# Changing a nanobody's interface with BolA

The target is the DNA-binding transcriptional regulator BolA from Pseudomonadota.

Target sequence: MQSIQHQLEDRLETHFSPVFSEIVNESHMHNVPPGSESHFKVTLVSDKFDGLRLVKRHQEVYGLVADLMSGPIHALALHTMTAAEWDAKGAVPDSPDCRGGGR

Starting nanobody, numbered sequentially rather than by an antibody scheme: EVQLVESGGGLVQPGGSLTLSCAASGFTVSSYLMAWYRQAPGKKRELVAAIFTDGGTIYMDSVKGRFTISRDNAKNSVYLQMNSLRAEDTAVYYCARLPLYYYDTESWGQGTLVTVSS

The predicted pose of the binder on its target:
């Protein structure tokens, strides 16, 4: 009996070996039943993102968890960084690209 | 307001082809992660294909090689070309704008029914 959040956490930990990860169930902010696991915000700090533009990092995450998106997860909002980016900033970046999030 | 309107669904024989269209308004499709989902009766909604802002794509395994997601920025539209259709592809197909970055919000269309039957 492993929750969707635990499945997501396990898969991200195994593949990305992150220095830091935070996964927040934001389903309650949407019109879904109580206890739903349909909407997640993910912050992920991993050196496996080195050399990858943000959109490519996010593509890798979506590819890794695509089967979870084929069921309970409707939306996955991502913050991704390398360890160096995280150390230099100490916070999650506001905007990764000029138009990469519908600003 | 953000709107997504699917069209192109219908009845088709196994082995046939169908093109689904998703017309978007209230935002520019090339600036967001766009996707097609489907839901068969009694089944969970599943991700079929997605297209990223840089044109990269992902597909569920069972549709790889048969389905192609694309977009036309001039028409602000996303398409799903479905070839070699099988009975198990029968579902309501939904166009979606998915969060790619933390500040993105999701939006869903009303769906278009695809029936693959002899």
């Amino acid at each position: 009996m492993q929750s969707i959040q635990h499945q997501l956490e396990d898969r991200l930990e195994t593949h990305f070996s992150p220095v830091f990860s935070e996964i927040v169930n934001e389903s309650h902010m949407h019109n879904v039943p109580p206890g739903s696991e349909s909407h997640f915000k993910v912050t992920l700090v991993s050196d496996k993102f080195d050399g990858l533009r943000l959109v490519k990092r996010h593509q890798e995450v979506y590819g890794l968890v695509a089967d979870l998106m084929s069921g309970p997860i409707h939306a996955l909002a991502l913050h991704t960084m390398t360890a160096a980016e995280w150390d230099a900033k100490g916070a999650v970046p506001d905007s990764p690209d000029c138009r990469g999030g519908g600003r | 307001e953000v709107q997504l309107v699917e069209s192109g669904g219908g009845l088709v024989q196994p082995g046939g082809s169908l093109t689904l269209s998703c017309a978007a308004s209230g935002f520019t499709v090339s600036s967001y992660l766009m996707a097609w989902y489907r839901q068969a009766p009694g089944k969970k909604r599943e991700l079929v294909a997605a297209i990223f802002t840089d044109g990269g794509t992902i597909y569920m395994d069972s549709v790889k090689g048969r389905f192609t997601i694309s977009r036309d920025n001039a028409k602000n539209s996303v398409y799903l070309q479905m070839n070699s259709l099988r009975a198990e592809d029968t579902a309501v197909y939904y166009c979606a704008r998915l969060p790619l970055y933390y500040y993105d919000t999701e939006s869903w269309g009303q769906g278009t029914l695809v029936t693959v039957s002899s």

All structures and binding outcomes described here are computed predictions, not experimental observations.

## CDR3 and the surface around target His58 and Tyr62

With Leu100→Phe, the binder is predicted to track the baseline closely. The baseline is the best design so far, here the starting nanobody, and only a better variant replaces it. In CDR3, Leu100 rests against target His58 and hydrogen-bonds to it through the backbone. The variant has no reliable pose, so the ring's contacts are unknown.

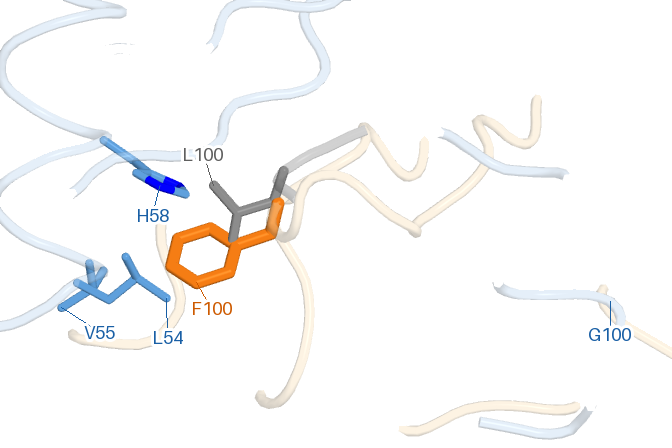
Leu100→Phe, with the old side chain in gray, the new one in orange, and target Leu54, Val55 and His58 in blue. Only one of the repeated predictions is pictured each time, with dashes for its possible hydrogen bonds; the text goes by what most predictions agree on, which may be fewer bonds.

Note that Leu98→Asn is expected to weaken the complex. This CDR3 leucine only grazes target Tyr62 and His74, and the variant cannot be placed with confidence. Such light contacts explain little, though a polar amide might support the loop less well than leucine.

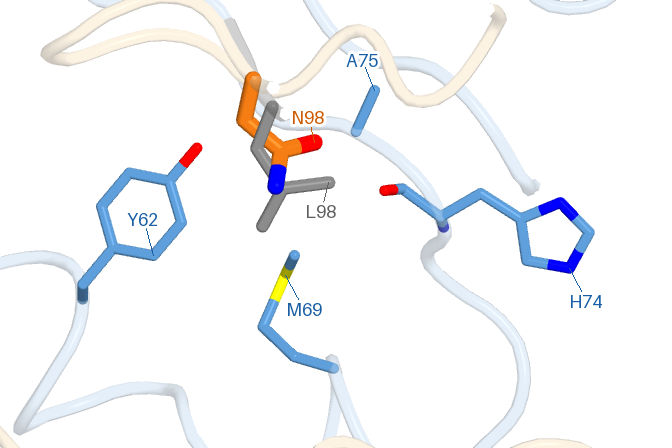
Leu98→Asn overlaid on the baseline pose, near target Tyr62 and His74.

For Tyr101→Gly, the prediction is little or no change in affinity. The binder's tyrosine lies against target Leu54, His58, Gly100 and Gly101, whereas glycine makes a backbone-to-backbone hydrogen bond with target Leu78. The pose shifts: binder Tyr103 meets target Tyr62 and pairs backbones with target Leu76, and binder Asp54 hydrogen-bonds to target Gln59. Meanwhile binder Pro99 loses target Tyr62, Ala75 and Ala77. Gains and losses apparently cancel.

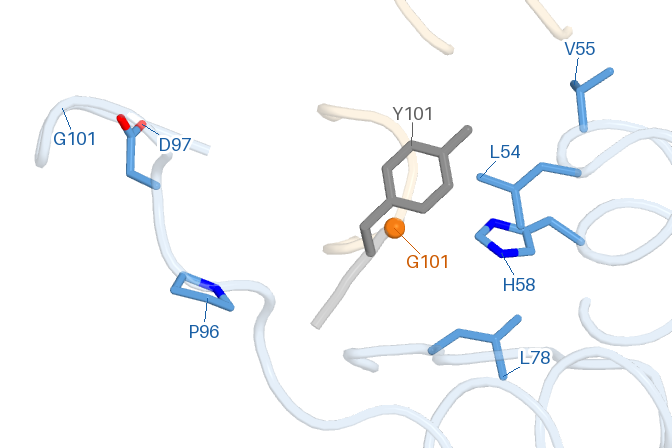
Tyr101→Gly with target Leu54, His58 and Leu78.

Together, Tyr32→Phe, Phe52→Tyr and Pro99→Asp are expected to weaken binding. In the baseline, Tyr32 of CDR1 brushes target Arg99, Phe52 of CDR2 covers target Val55, Gln59 and Tyr62, and Pro99 of CDR3 sits on target Ala75 and Ala77. A charge beside those alanines could be costly, but the new pose is uncertain and no single change can be blamed.

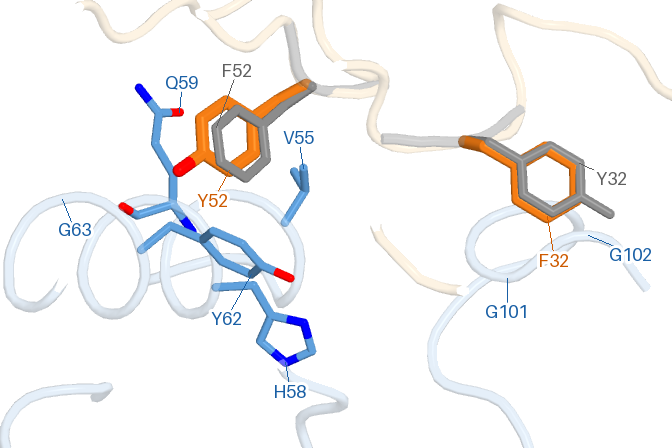
Phe52→Tyr and Tyr32→Phe overlaid on the baseline pose, with target Val55, Gln59 and Tyr62.

The Asp104→Glu variant seems, as modelled, to bind about as strongly as the baseline. Asp104 in CDR3 hardly reaches target Gly100. Glutamate keeps the charge and adds length, but its contacts remain unresolved.

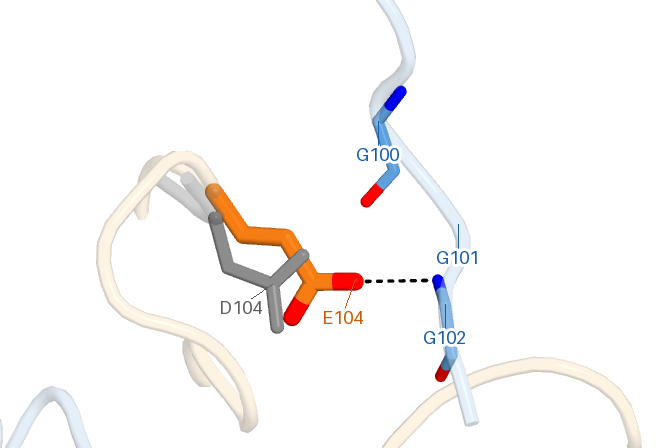
Asp104→Glu beside target Gly100, Gly101 and Gly102.

As long as Leu100→Phe, Tyr101→Gly and Asp104→Glu are included together, the binder is predicted to outbind the baseline. In a shifted pose, Phe100 covers target Leu54 and Val55 as well as His58, binder Gly101 pairs backbones with target Leu78, and Glu104 rests on target Ala75. Binder Leu47 trades target Met69 for Tyr62, while binder Asp54 and Ile58 gain target Gln59 and Gly63, respectively. Binder Pro99 loses target Tyr62 and Ala75.

None of these changes helps alone. Removing the tyrosine may free the helix surface for the neighboring phenylalanine, although no variant isolates that pair. All three carry forward as the new baseline.

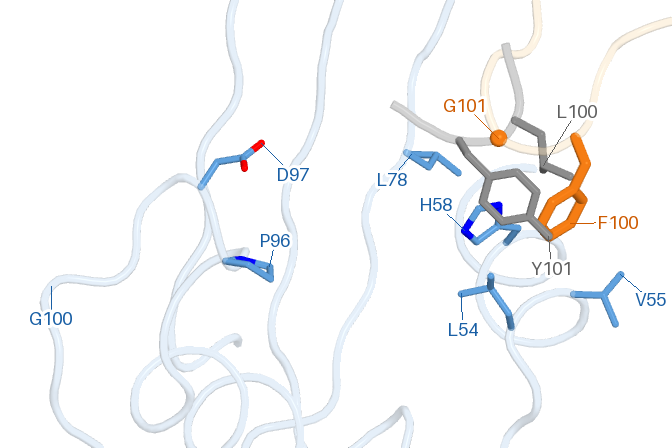
Tyr101→Gly and Leu100→Phe with target Leu54, Val55, His58 and Leu78.

## The end of CDR3 and the patch at target Leu54

Note that Glu106→Leu is expected to weaken the complex greatly. Glu106, late in CDR3, has no persistent target contact in this baseline, and the variant yields no dependable pose. The contacts do not explain the loss.

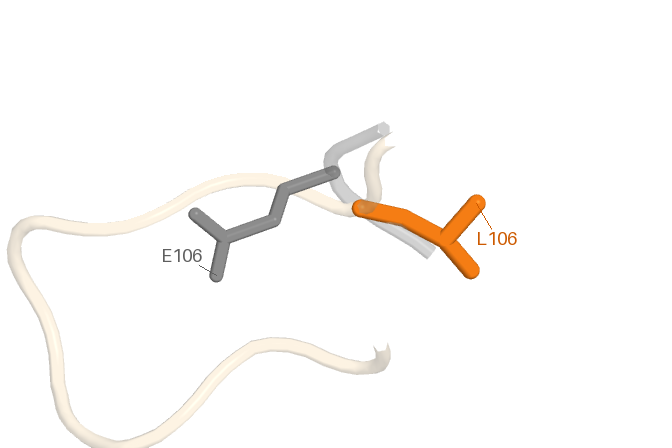
Glu106→Leu overlaid on the baseline pose, with no target residue close enough to draw.

For Phe100→Tyr, the prediction flags a possible large loss of affinity. The baseline ring lies on target Leu54, Val55 and His58, and tyrosine adds only a hydroxyl. That group may be crowded or lack a hydrogen-bond partner on this largely nonpolar patch, though no trustworthy pose confirms it.

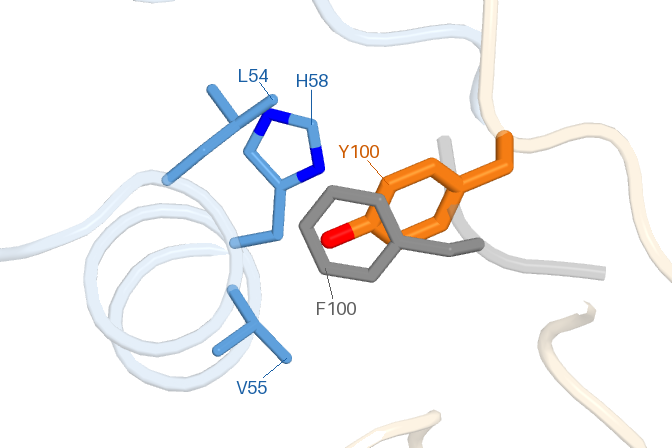
Phe100→Tyr with target Leu54, Val55 and His58.

Thr105→Pro is expected to improve binding greatly. Threonine has no lasting target contact, and proline only brushes target His74. Around it, however, binder Glu104 now packs against and hydrogen-bonds to that histidine, and framework Met60 reaches target Ala66. Proline restricts the backbone, so it plausibly holds CDR3 in a shape that suits its neighbors. This variant becomes the baseline.

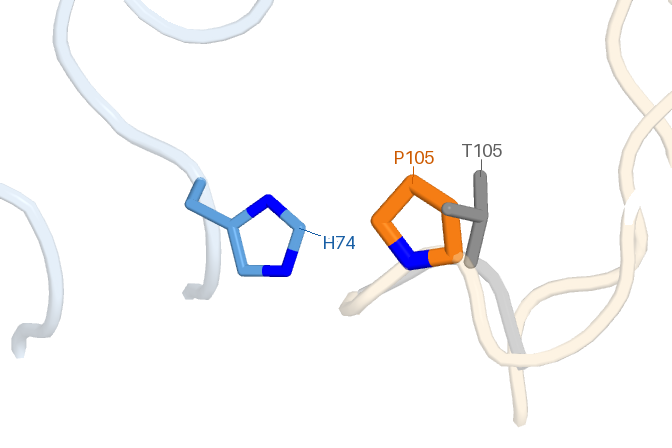
Thr105→Pro beside target His74.

Made on this new baseline, the Glu106→Leu variant seems to bind more strongly in the prediction, and it carries forward. Neither side chain holds a steady target contact, but binder Pro105 now settles against target His74. The same change was strongly unfavorable beside Thr105, so its effect depends on the proline, perhaps through loop shape.

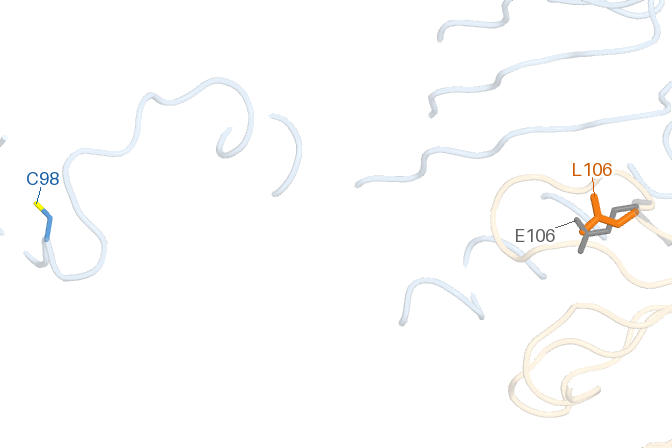
Glu106→Leu with target Cys98.

With Gly56→Leu, Phe100→Arg and Glu104→Gln included, the binder is predicted to fall far below the baseline. Gly56 in CDR2 barely meets target Gln59, but Phe100 covers the patch at target Leu54 and Glu104 bonds to target His74. Putting charged arginine on a nonpolar patch is one plausible cost. The variant has no credible pose, however, and the three effects cannot be separated.

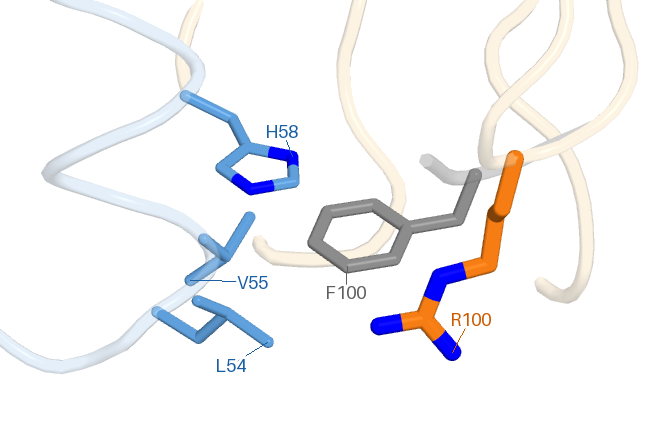
Phe100→Arg overlaid on the baseline pose, with target Leu54, Val55 and His58.

## CDR3 along the target strand

Note that Tyr102→Phe is expected to weaken the complex sharply. Binder Tyr102 lies over target Ala75 and Ala77. Phenylalanine instead contacts target Tyr62 and Met69 and pairs backbones with target Leu76, while binder Tyr103 takes over the alanines. This shifted pose costs binder Leu47, Phe52 and Met60 contacts and brings binder Asp61 near the like charge of target Asp67. The hydroxyl may help keep the loop in register along the strand.

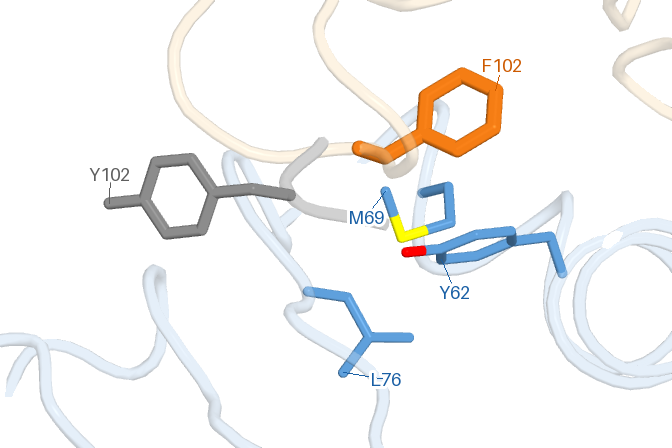
Tyr102→Phe with target Tyr62, Met69 and Leu76, the baseline binder overlaid on the new pose.

For Gly101→Val, Tyr102→Leu and Glu104→Thr together, the prediction flags a possible loss of affinity. Val101 packs against target Ala77 and Leu78 but lacks glycine's backbone bond. Leu102 moves to target Tyr62 and Met69, much as phenylalanine did, and Thr104 gives up the bond to target His74. The pose shifts again, and framework Leu47 loses target Tyr62 and Ser70. Any of the three changes could contribute.

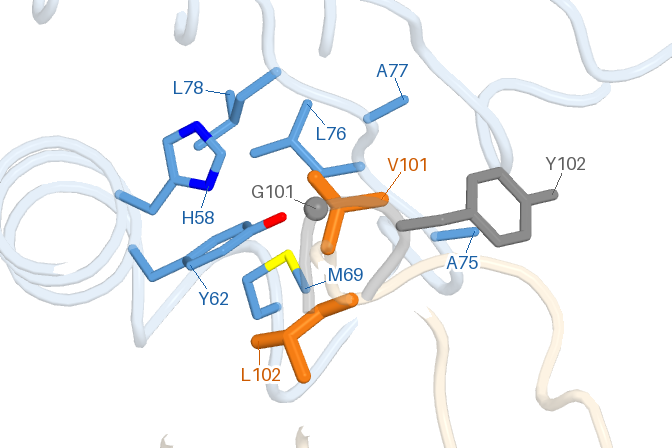
Tyr102→Leu and Gly101→Val with target Tyr62, Met69, Ala77 and Leu78.

## The CDRs around the target helix and strand edge

Phe52→Asn is expected to weaken binding greatly. This CDR2 ring spans Val55, His58, Gln59 and Tyr62 on the target helix. A small polar amide probably cannot replace so broad a surface, although the variant's placement is uncertain.

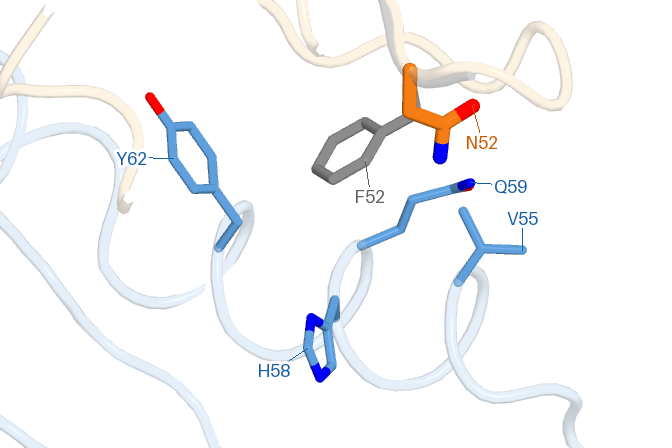
Phe52→Asn overlaid on the baseline pose, with target Val55, His58, Gln59 and Tyr62.

The Gly101→Phe variant seems, by prediction, to bind far less strongly than the baseline. It keeps the backbone bond to target Leu78 and adds packing on target Pro96, while binder Tyr103 gains packing on target Leu76. Yet binder Met60 loses target Ala66 and Asp67, and binder Glu104 loses its bond to target His74. Accommodating the ring appears to disturb distant contacts.

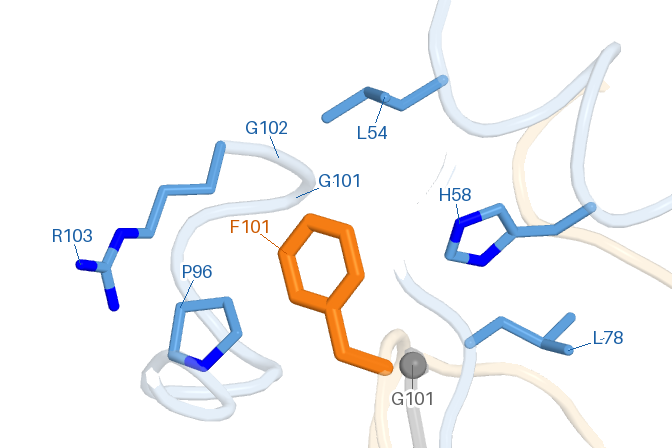
Gly101→Phe with target Leu54, His58, Leu78 and Pro96.

As long as Leu33→Thr is included, the binder is predicted to underperform the baseline. Leu33 in CDR1 only skims target Tyr62, and threonine makes no stable contact. Binder Leu47, Phe52 and Met60 also lose packing on target Ser70, His58 and Ala66, respectively, suggesting that the leucine supports the surrounding binding surface.

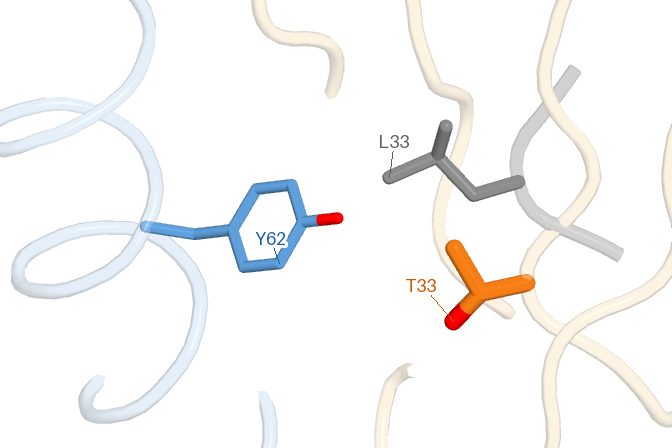
Leu33→Thr beside target Tyr62.

Note that Gly101→Trp is expected to weaken the complex severely. The binder's glycine pairs backbones with target Leu78, and no convincing pose emerges with tryptophan. Since tyrosine is tolerated here in the starting design, bulk probably becomes a problem in the rearranged loop, with Phe100 next door.

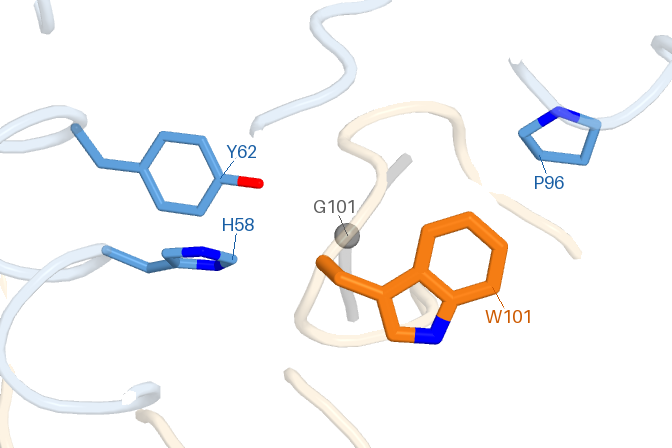
Gly101→Trp with target His58, Tyr62 and Pro96.

## The whole interface

The best design carries Leu100→Phe, Tyr101→Gly, Asp104→Glu, Thr105→Pro and Glu106→Leu. It is predicted to bind far better than the starting nanobody, with moderate confidence in the modelled interface.

Final sequence: EVQLVESGGGLVQPGGSLTLSCAASGFTVSSYLMAWYRQAPGKKRELVAAIFTDGGTIYMDSVKGRFTISRDNAKNSVYLQMNSLRAEDTAVYYCARLPFGYYEPLSWGQGTLVTVSS

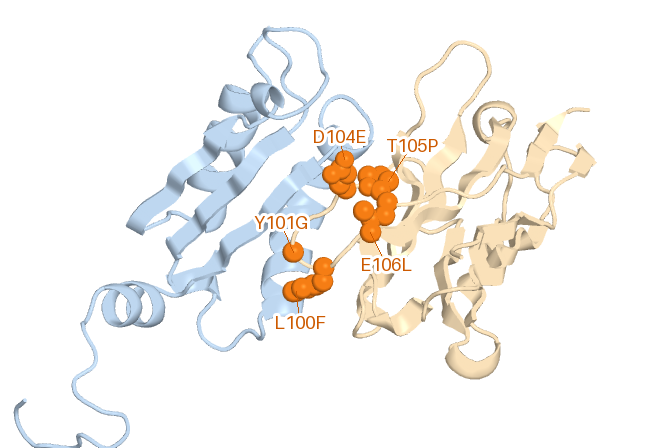
The final complex, with the target in pale blue, the binder in pale orange and the changed side chains as orange spheres.

On the target's helical surface from Leu54 to Tyr62, the predictions favor nonpolar aromatic rings at binder positions 52 and 100. Beside them, binder Asp54 forms a salt bridge with target Lys56, while framework Glu46, Leu47 and Met60 gather around target Ser70. Those four binder residues are never varied, so their preferences remain open.

Along the target strand, the predictions favor backbone pairing of binder Gly101 with target Leu78 and binder Tyr103 with target Leu76, with binder Tyr102 over the two alanines. Near target His74, they favor binder Glu104 followed by Pro105, and Leu106 only once that proline is present.

In this arrangement, they disfavor a hydroxyl on the binder's ring at 100, large rings at 101, removal of the hydroxyl at 102, and small polar residues at 33 or 52. Asparagine at 98 is likewise disfavored in the starting design. Above all, the predictions favor a CDR3 that meets the strand while preserving the rest of the binder's contacts with the helical surface.